Engineer: The target is a short chain dehydrogenase from Actinomycetes: MLLGLLADGNDPRVVTVSSANHRQGRLYFDDLSGERTYSPMRFYNQSKFANAVFGWELHRRLTAAGSPVRSLLAHPGYTATGLQTSAPVGMVKMVFGRILIPLAQTPDQGALPQLYAATAPEVESGQFFGPDGMGELRGSPKRVRLSPAAADAETGRRLWELSERLTAVRFAIE

The starting design is a 78-residue minibinder: SEEEVRAAVKREFEFLLGFSPEQRKAIYEMSLEVNKDDPDMREILEILNRMFQAYDEDDPFSDELRELLNELVKAIAR

Predicted starting complex, target first:
């Protein structure tokens, strides 16, 4: 298991990638696949909320075990990936592309919060980093808030146990 | 065709609804600044902003939103 190997390393960390959109998400344990209500945004927000819950729960468990491994969260803001680009070309694509151009970050710029979480010596386990610009869409790394719902202990426990059942893997945190 | 354009505009609007209200405000303000010298883009952005304000998850088919969508399609086609 990688956690054991990480604990033997120098300055070990796990960085879990989430989104500012985690704040719009919830876990629907009876509909994790989104089958009951079709909504790509709801499914995306749920996945990012789950990542946030996982990163926080990992932090809690590592801390309780006295592990040297730090669990951190980060999100890149927005990088122009072409997600949801409809196949139609022409005016509509050009117009909406121009709307989104100001948000575009290079891959290097979008990676800065994750790199900060992975490398900066001053970070503490459980911290969450994202861009410092308006709406957390772009900018330099800054500590940002984790949604209180993502830090709920019961939600974290339920997600952890479900993840172990679905993957048939137990995370040995010692 | 006009129906294809309308469907594409609707899909792009729905994509943008995936952002939080705070993020959508930031997108509007950043895009307005970058496109400040283009009056057609300014009109498009203003219509889109009104669509975000008119959008109600409990009534996504409001007459106001439909009229704004029609305005947006016309502005883009121009």
């Amino acid at each position: 298991m990688l956690l054991g190997l990480l604990a033997d390393g120098n300055d070990p960390r796990v960085v879990t990638v989430s989104s500012a959109n985690h704040r719009q998400g919830r876990l629907y344990f009876d509909d994790l696949s989104g089958e009951r209500t079709y909504s790509p945004m709801r499914f995306y927000n749920q996945s990012k909320f789950a990542n946030a819950v996982f990163g926080w729960e990992l932090h809690r468990r590592l801390t309780a075990a006295g592990s040297p491994v730090r669990s951190l969260l980060a999100h890149p803001g927005y990088t122009a990936t072409g997600l949801q680009t409809s196949a139609p070309v022409g005016m509509v694509k050009m117009v909406f592309g121009r709307i989104l151009i100001p948000l575009a970050q290079t891959p290097d710029q979008g990676a800065l919060p994750q790199l900060y979480a992975a490398t900066a010596p001053e970070v503490e386990s459980g911290q969450f980093f994202g861009p410092d610009g308006m709406g957390e869409l772009r900018g330099s790394p800054k500590r940002v808030r984790l949604s209180p719902a993502a830090a709920d202990a019961e939600t974290g426990r339920r997600l952890w146990e479900l993840s172990e059942r679905l993957t048939a893997v137990r995370f040995a945190i010692e | 065709s006009e129906e294809e354009v309308r469907a594409a505009v609707k899909r792009e609007f729905e994509f943008l609804l995936g952002f939080s209200p705070e993020q959508r405000k930031a997108i509007y303000e950043m895009s307005l600044e970058v496109n400040k010298d283009d009056p057609d883009m300014r009109e498009i952005l203003e219509i889109l902003n009104r669509m975000f304000q008119a959008y109600d998850e409990d009534d996504p088919f409001s007459d106001e939103l439909r009229e704004l969508l029609n305005e947006l399609v016309k502005a883009i086609a121009r």

How does it sit?

Analyst: Its first helix lies against target Val92 and Phe96, and the following loop sets Phe19 against target Tyr78 and Leu137. Helix 2 covers target Pro102, Leu103 and Met134, while helices 3 and 4 meet target Val95. Beside these largely hydrophobic contacts, binder Asn35 and Asp38 make polar links to target Arg98. All structures and effects here are computed predictions, not measurements.

Engineer: What happens if the binder takes alanine 8 to leucine, leucine 17 to phenylalanine and glutamine 23 to leucine?

Analyst: Predicted affinity is far lower. Ala8 originally touches target Val92, and Gln23 meets target Gly135 and Leu137. The mutant cannot be placed reliably, so its contacts offer no explanation. The start remains the working design.

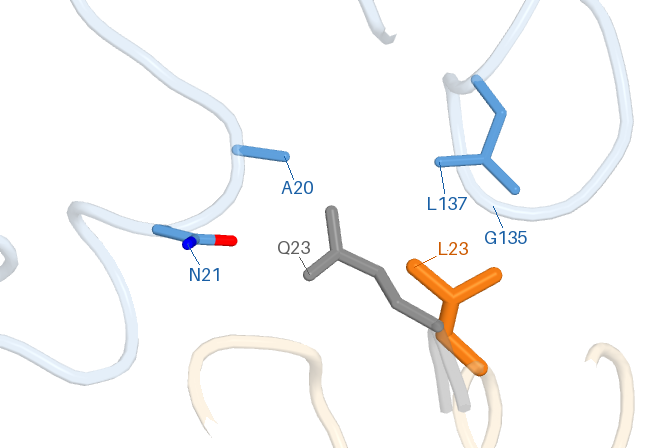
Glutamine 23 to leucine, with the old side chain gray, the new one orange, and target Ala20, Asn21, Gly135 and Leu137 blue. In every panel, a dashed line is a polar contact in that particular model; the discussion ignores those that don't recur across predictions.

Engineer: And glutamate 29 to isoleucine, in helix 2?

Analyst: The calculation favors it, and it joins the working design. Glutamate only grazes target Met134, whereas isoleucine rests against it, probably a better match for that nonpolar side chain.

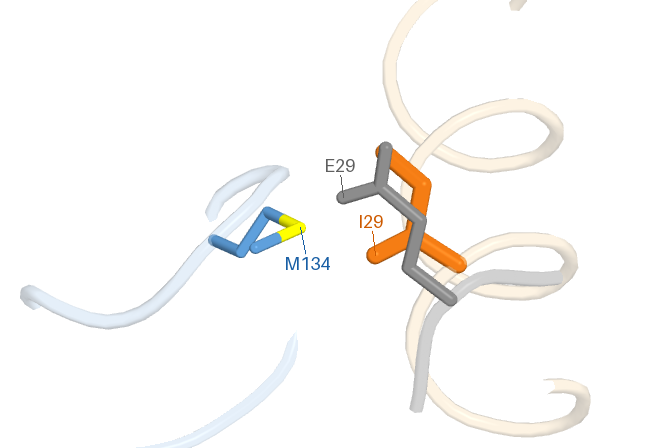
Glutamate 29 to isoleucine, beside target Met134.

Engineer: What about alanine 8 to serine, glycine 18 to phenylalanine and valine 34 to arginine?

Analyst: They are predicted to strengthen binding greatly, and all three carry forward. Phe18, in helix 1, keeps the backbone hydrogen bond to target Asn21 and adds packing against target Pro40, Met41 and Tyr44. Positions 8 and 34 keep their partners, although binder Ser31 loses target Ile99. A ring covering surface that glycine leaves bare is a plausible cause, but this mutant does not isolate it.

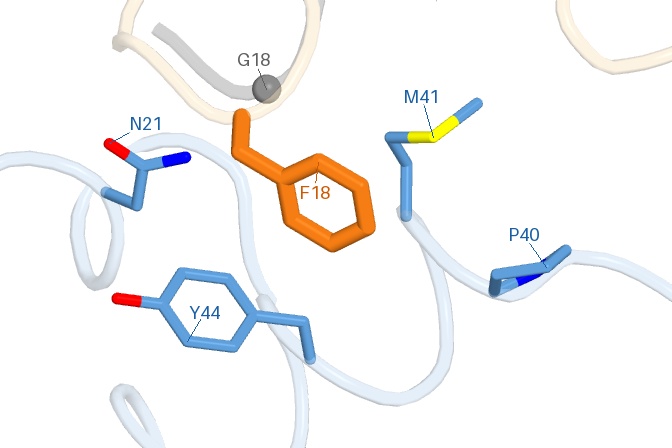
Glycine 18 to phenylalanine, with target Asn21, Pro40, Met41 and Tyr44.

Engineer: Valine 5 to phenylalanine, serine 8 to alanine and phenylalanine 18 to methionine?

Analyst: That mutant is less likely to bind, by the model. Phe5 gains packing on target Val89 and Val92, but Ala8 loses target Val89 and Met18 misses target Pro40. Methionine may cover that patch less well than a ring, though the causes cannot be separated.

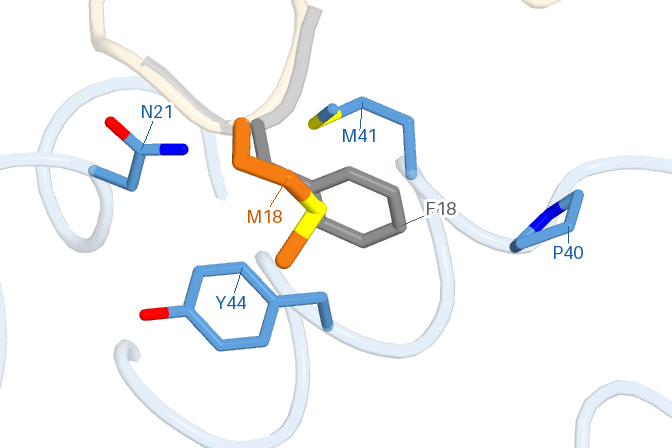
Phenylalanine 18 to methionine, with target Asn21, Pro40, Met41 and Tyr44.

Engineer: How about phenylalanine 15 to arginine with serine 20 to threonine?

Analyst: Predicted affinity is higher, and both enter the working design. Position 15 trades packing on target Leu83 and Leu100 for a hydrogen bond to the backbone of target Gln84. In the loop, Thr20 loses a backbone hydrogen bond to target Asn21 but, with its extra methyl group, touches target Ala20 and Gln24 as well as Asn21. Either substitution could be responsible.

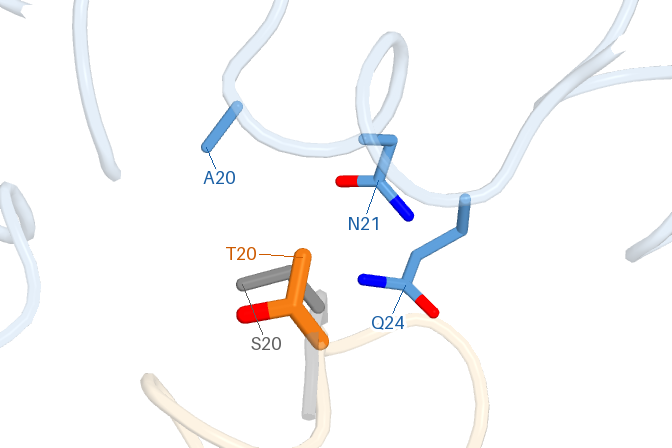
Serine 20 to threonine, near target Ala20, Asn21 and Gln24.

Engineer: And next door, phenylalanine 19 to histidine?

Analyst: It is predicted to weaken binding. Histidine retains target Tyr78 but loses target Leu100 and Leu137, suggesting that a smaller, polar ring suits this hydrophobic site less well.

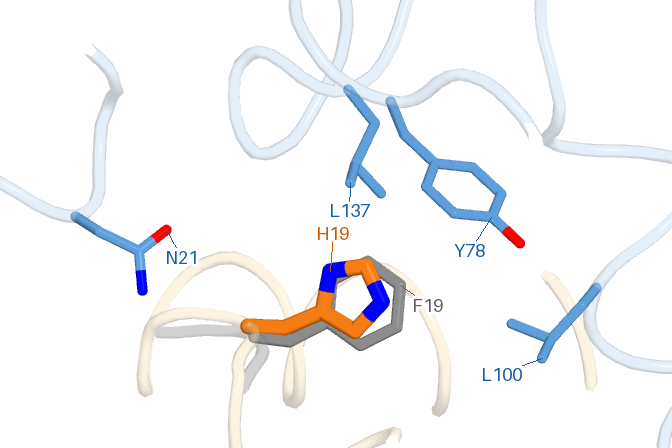
Phenylalanine 19 to histidine, among target Asn21, Tyr78, Leu100 and Leu137.

Engineer: What of arginine 34 to phenylalanine, asparagine 35 to tyrosine and tyrosine 55 to leucine?

Analyst: The calculation strongly disfavors them. Phe34 adds target Ile101, and Tyr35 bonds to the backbone of target Arg98, replacing asparagine's hydrogen bond to that residue. Leu55 has no lasting partner. Elsewhere, contacts with target Met91, Val95 and Met134 are lost while others form, so the binder may sit differently.

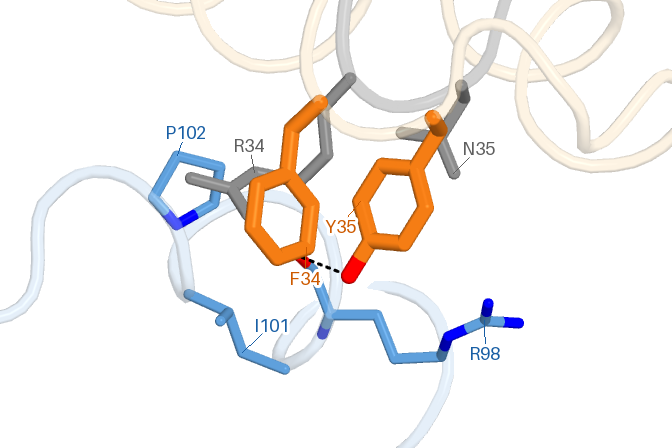
Arginine 34 to phenylalanine and asparagine 35 to tyrosine, with target Arg98, Ile101 and Pro102.

Engineer: Arginine 11 to glutamate, in helix 1?

Analyst: Predicted affinity is about the same, so Arg11 stays. Arginine merely brushes target Ala87 and glutamate makes no stable contact, which may explain why charge matters little here.

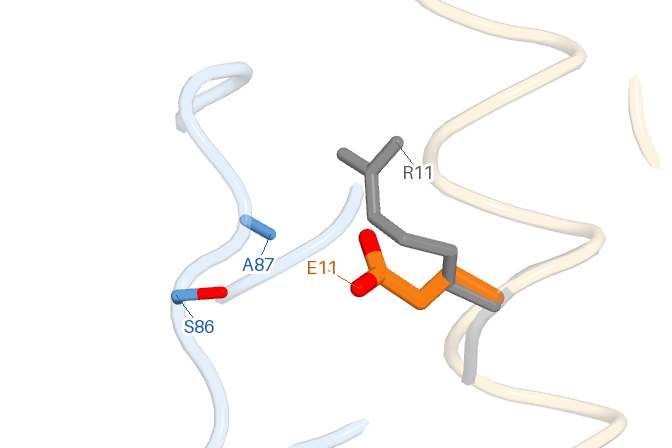
Arginine 11 to glutamate, near target Ser86 and Ala87.

Engineer: And arginine 34 to glutamate, in helix 2?

Analyst: This reversal is predicted to be harmful. Both side chains lie against target Pro102. Elsewhere, binder Leu48 loses target Phe96 while other contacts appear, so the contacts give no clear reason.

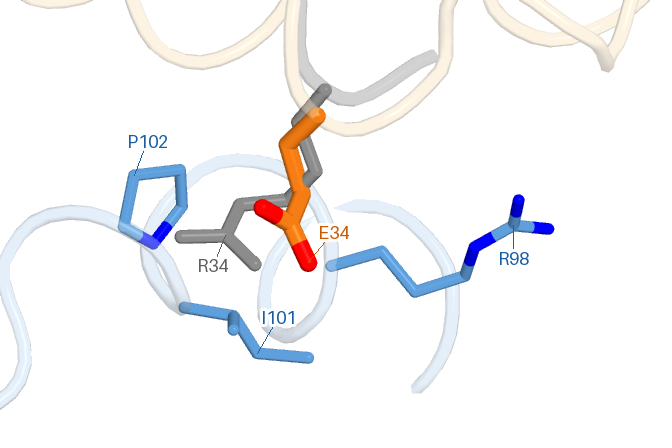
Arginine 34 to glutamate, near target Arg98, Ile101 and Pro102.

Engineer: What about serine 8 to leucine with glutamate 12 to isoleucine?

Analyst: By the model, that mutant is much less likely to bind. Leu8 keeps target Val92 but loses Val89, and Ile12 keeps target Phe96 but loses Thr85. These greasier side chains may fit poorly against the target's loop.

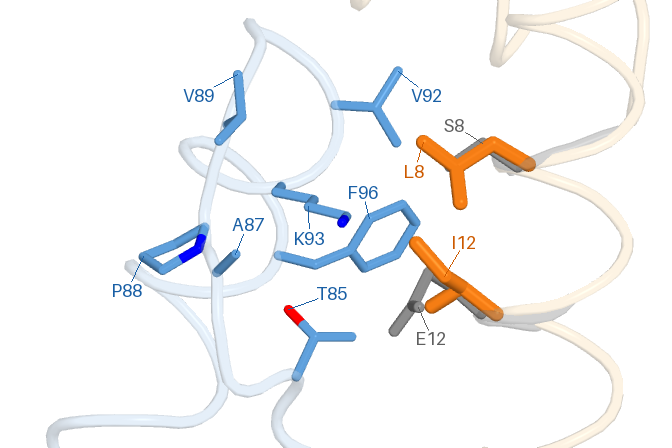
Serine 8 to leucine and glutamate 12 to isoleucine, with target Thr85, Val89, Val92 and Phe96.

Engineer: Serine 8 to tyrosine with the binder's methionine 41 to aspartate?

Analyst: The pair is predicted to weaken binding sharply, and no dependable bound arrangement emerges. In the working design, Ser8 sits against target Val89 and Val92, and binder Met41 against target Val95 and Arg98. Crowding at the first site or burying a charge at the second could be the cause.

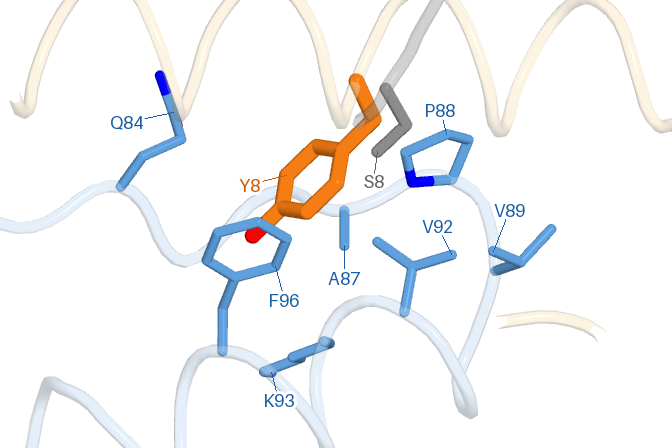
Serine 8 to tyrosine, near target Pro88, Val89 and Val92.

Engineer: How does arginine 11 to lysine fare?

Analyst: It is predicted to be harmless but brings no gain, and is not kept. Lysine skims target Ser86 instead of Ala87. Binder Glu12 gains hydrogen bonds to the backbone of both, without evident benefit.

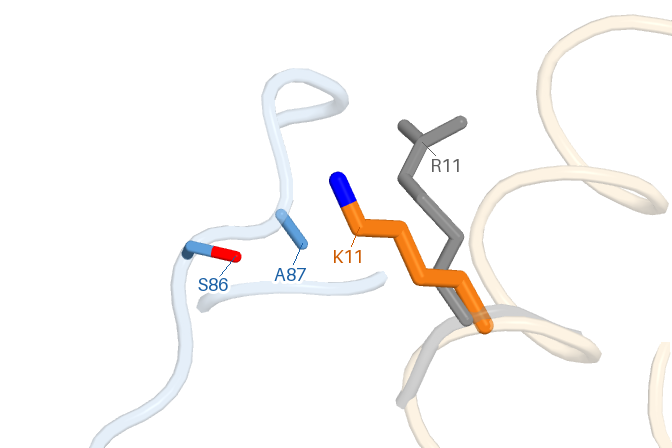
Arginine 11 to lysine, near target Ser86 and Ala87.

Engineer: Arginine 15 to asparagine, asparagine 35 to glutamate and isoleucine 76 to leucine?

Analyst: The calculation is essentially indifferent, so the working design stands. Asn15 loses the bond to target Gln84, and Leu76, in helix 4, keeps target Val95 but loses Met91. Glu35 turns a hydrogen bond with target Arg98 into a salt bridge. Gains and losses may cancel, or each may be small.

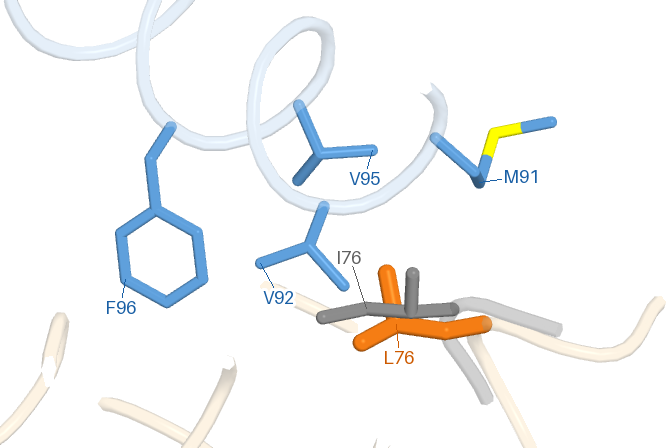
Isoleucine 76 to leucine, with target Met91, Val92, Val95 and Phe96.

Engineer: And valine 5 to threonine with tyrosine 55 to phenylalanine?

Analyst: Predicted affinity hardly moves, and neither is adopted. Thr5 gives up packing on target Val89, while Phe55, in a loop, settles against target Met41, which tyrosine only grazes. Both positions seem peripheral.

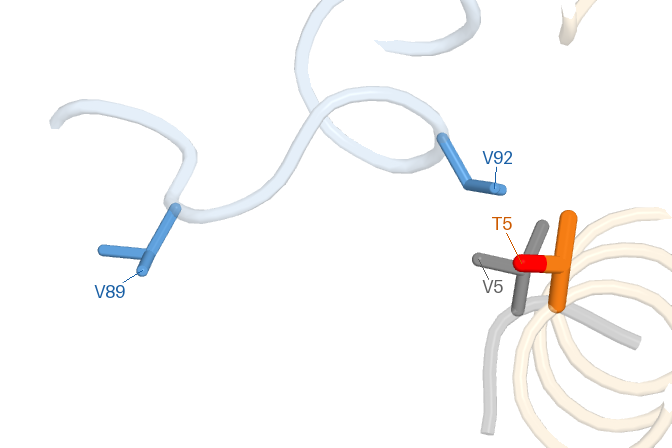
Valine 5 to threonine, near target Val89 and Val92.

Engineer: What about glutamate 12 to glutamine, phenylalanine 19 to leucine and asparagine 35 to tryptophan?

Analyst: They are disfavored by the calculation. Gln12 and Trp35 bond to the target backbone at Ser86 and Arg98, respectively, but Leu19 loses target Leu100 and scarcely reaches Tyr78 and Leu137. That loss echoes the histidine mutant, although the other substitutions may contribute.

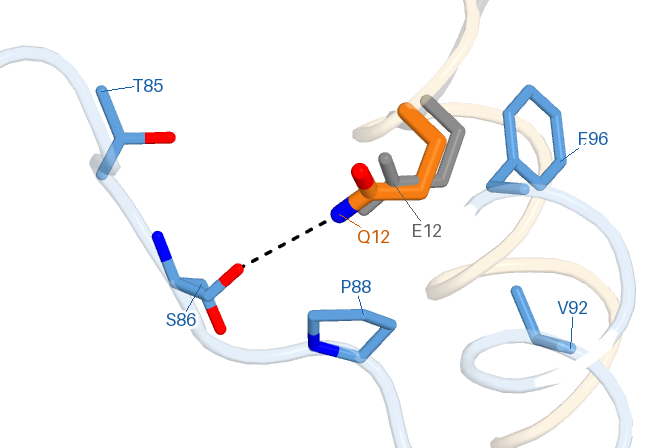
Glutamate 12 to glutamine, with target Thr85, Ser86, Pro88 and Phe96.

Engineer: Serine 8 to alanine with tyrosine 55 to tryptophan?

Analyst: This mutant is about as likely to bind, by the model, and is not carried forward. Alanine keeps serine's contacts with target Val89 and Val92, suggesting that the hydroxyl is dispensable. Trp55 packs more closely on target Met41, to no apparent advantage.

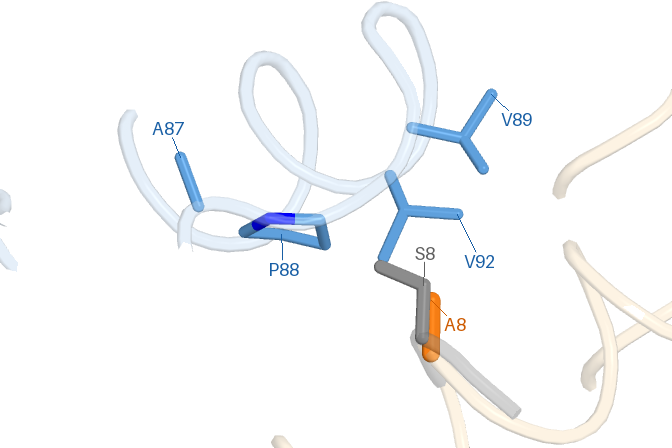
Serine 8 to alanine, near target Ala87, Pro88, Val89 and Val92.

Engineer: And serine 8 to phenylalanine, arginine 15 to lysine and threonine 20 to glutamine?

Analyst: Together they are predicted to be very harmful. Phe8 leaves target Val89 and Val92 for Pro88, Lys15 bonds to target Ser86 instead of Gln84, and Gln20 loses target Asn21. Bulk at position 8 is again a suspect, though it always comes with other substitutions.

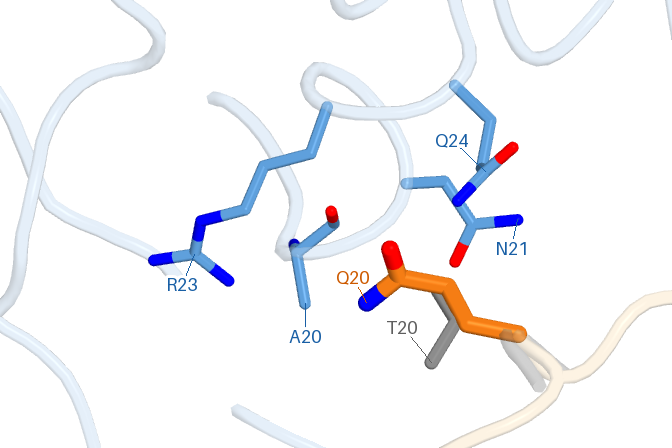
Threonine 20 to glutamine, with target Ala20, Asn21, Arg23 and Gln24.

Engineer: Which design comes out best overall?

Analyst: The working design, with predicted affinity far above the start: SEEEVRASVKREFERLLFFTPEQRKAIYIMSLERNKDDPDMREILEILNRMFQAYDEDDPFSDELRELLNELVKAIAR

It carries alanine 8 to serine, phenylalanine 15 to arginine, glycine 18 to phenylalanine, serine 20 to threonine, glutamate 29 to isoleucine and valine 34 to arginine.

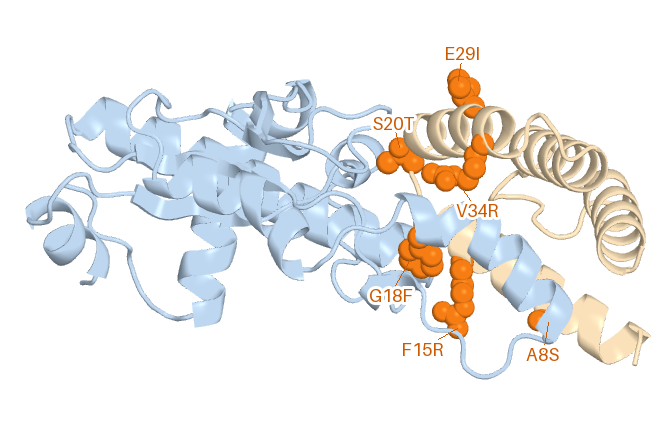
The final complex, with the target pale blue, the binder pale orange and side chains that differ from the start as orange spheres.

Engineer: So what does this target want from a binder?

Analyst: The predictions favor broad hydrophobic coverage. Single substitutions support Phe19 against target Tyr78, Leu100 and Leu137, nonpolar Ile29 against target Met134, and arginine over glutamate at binder position 34. Combined substitutions suggest an aromatic ring at 18 for target Pro40, Met41 and Tyr44, serine or alanine at 8 for target Val89 and Val92, and Arg15 together with Thr20. The favored design also keeps its own Met41 on target Val95, with Asn35 and Asp38 as polar partners for target Arg98.

Binder positions 11 and 55 appear tolerant. The predictions argue against giving up phenylalanine at 19 and, less directly, against a bulky side chain at 8, large aromatics at 35 or aspartate at 41.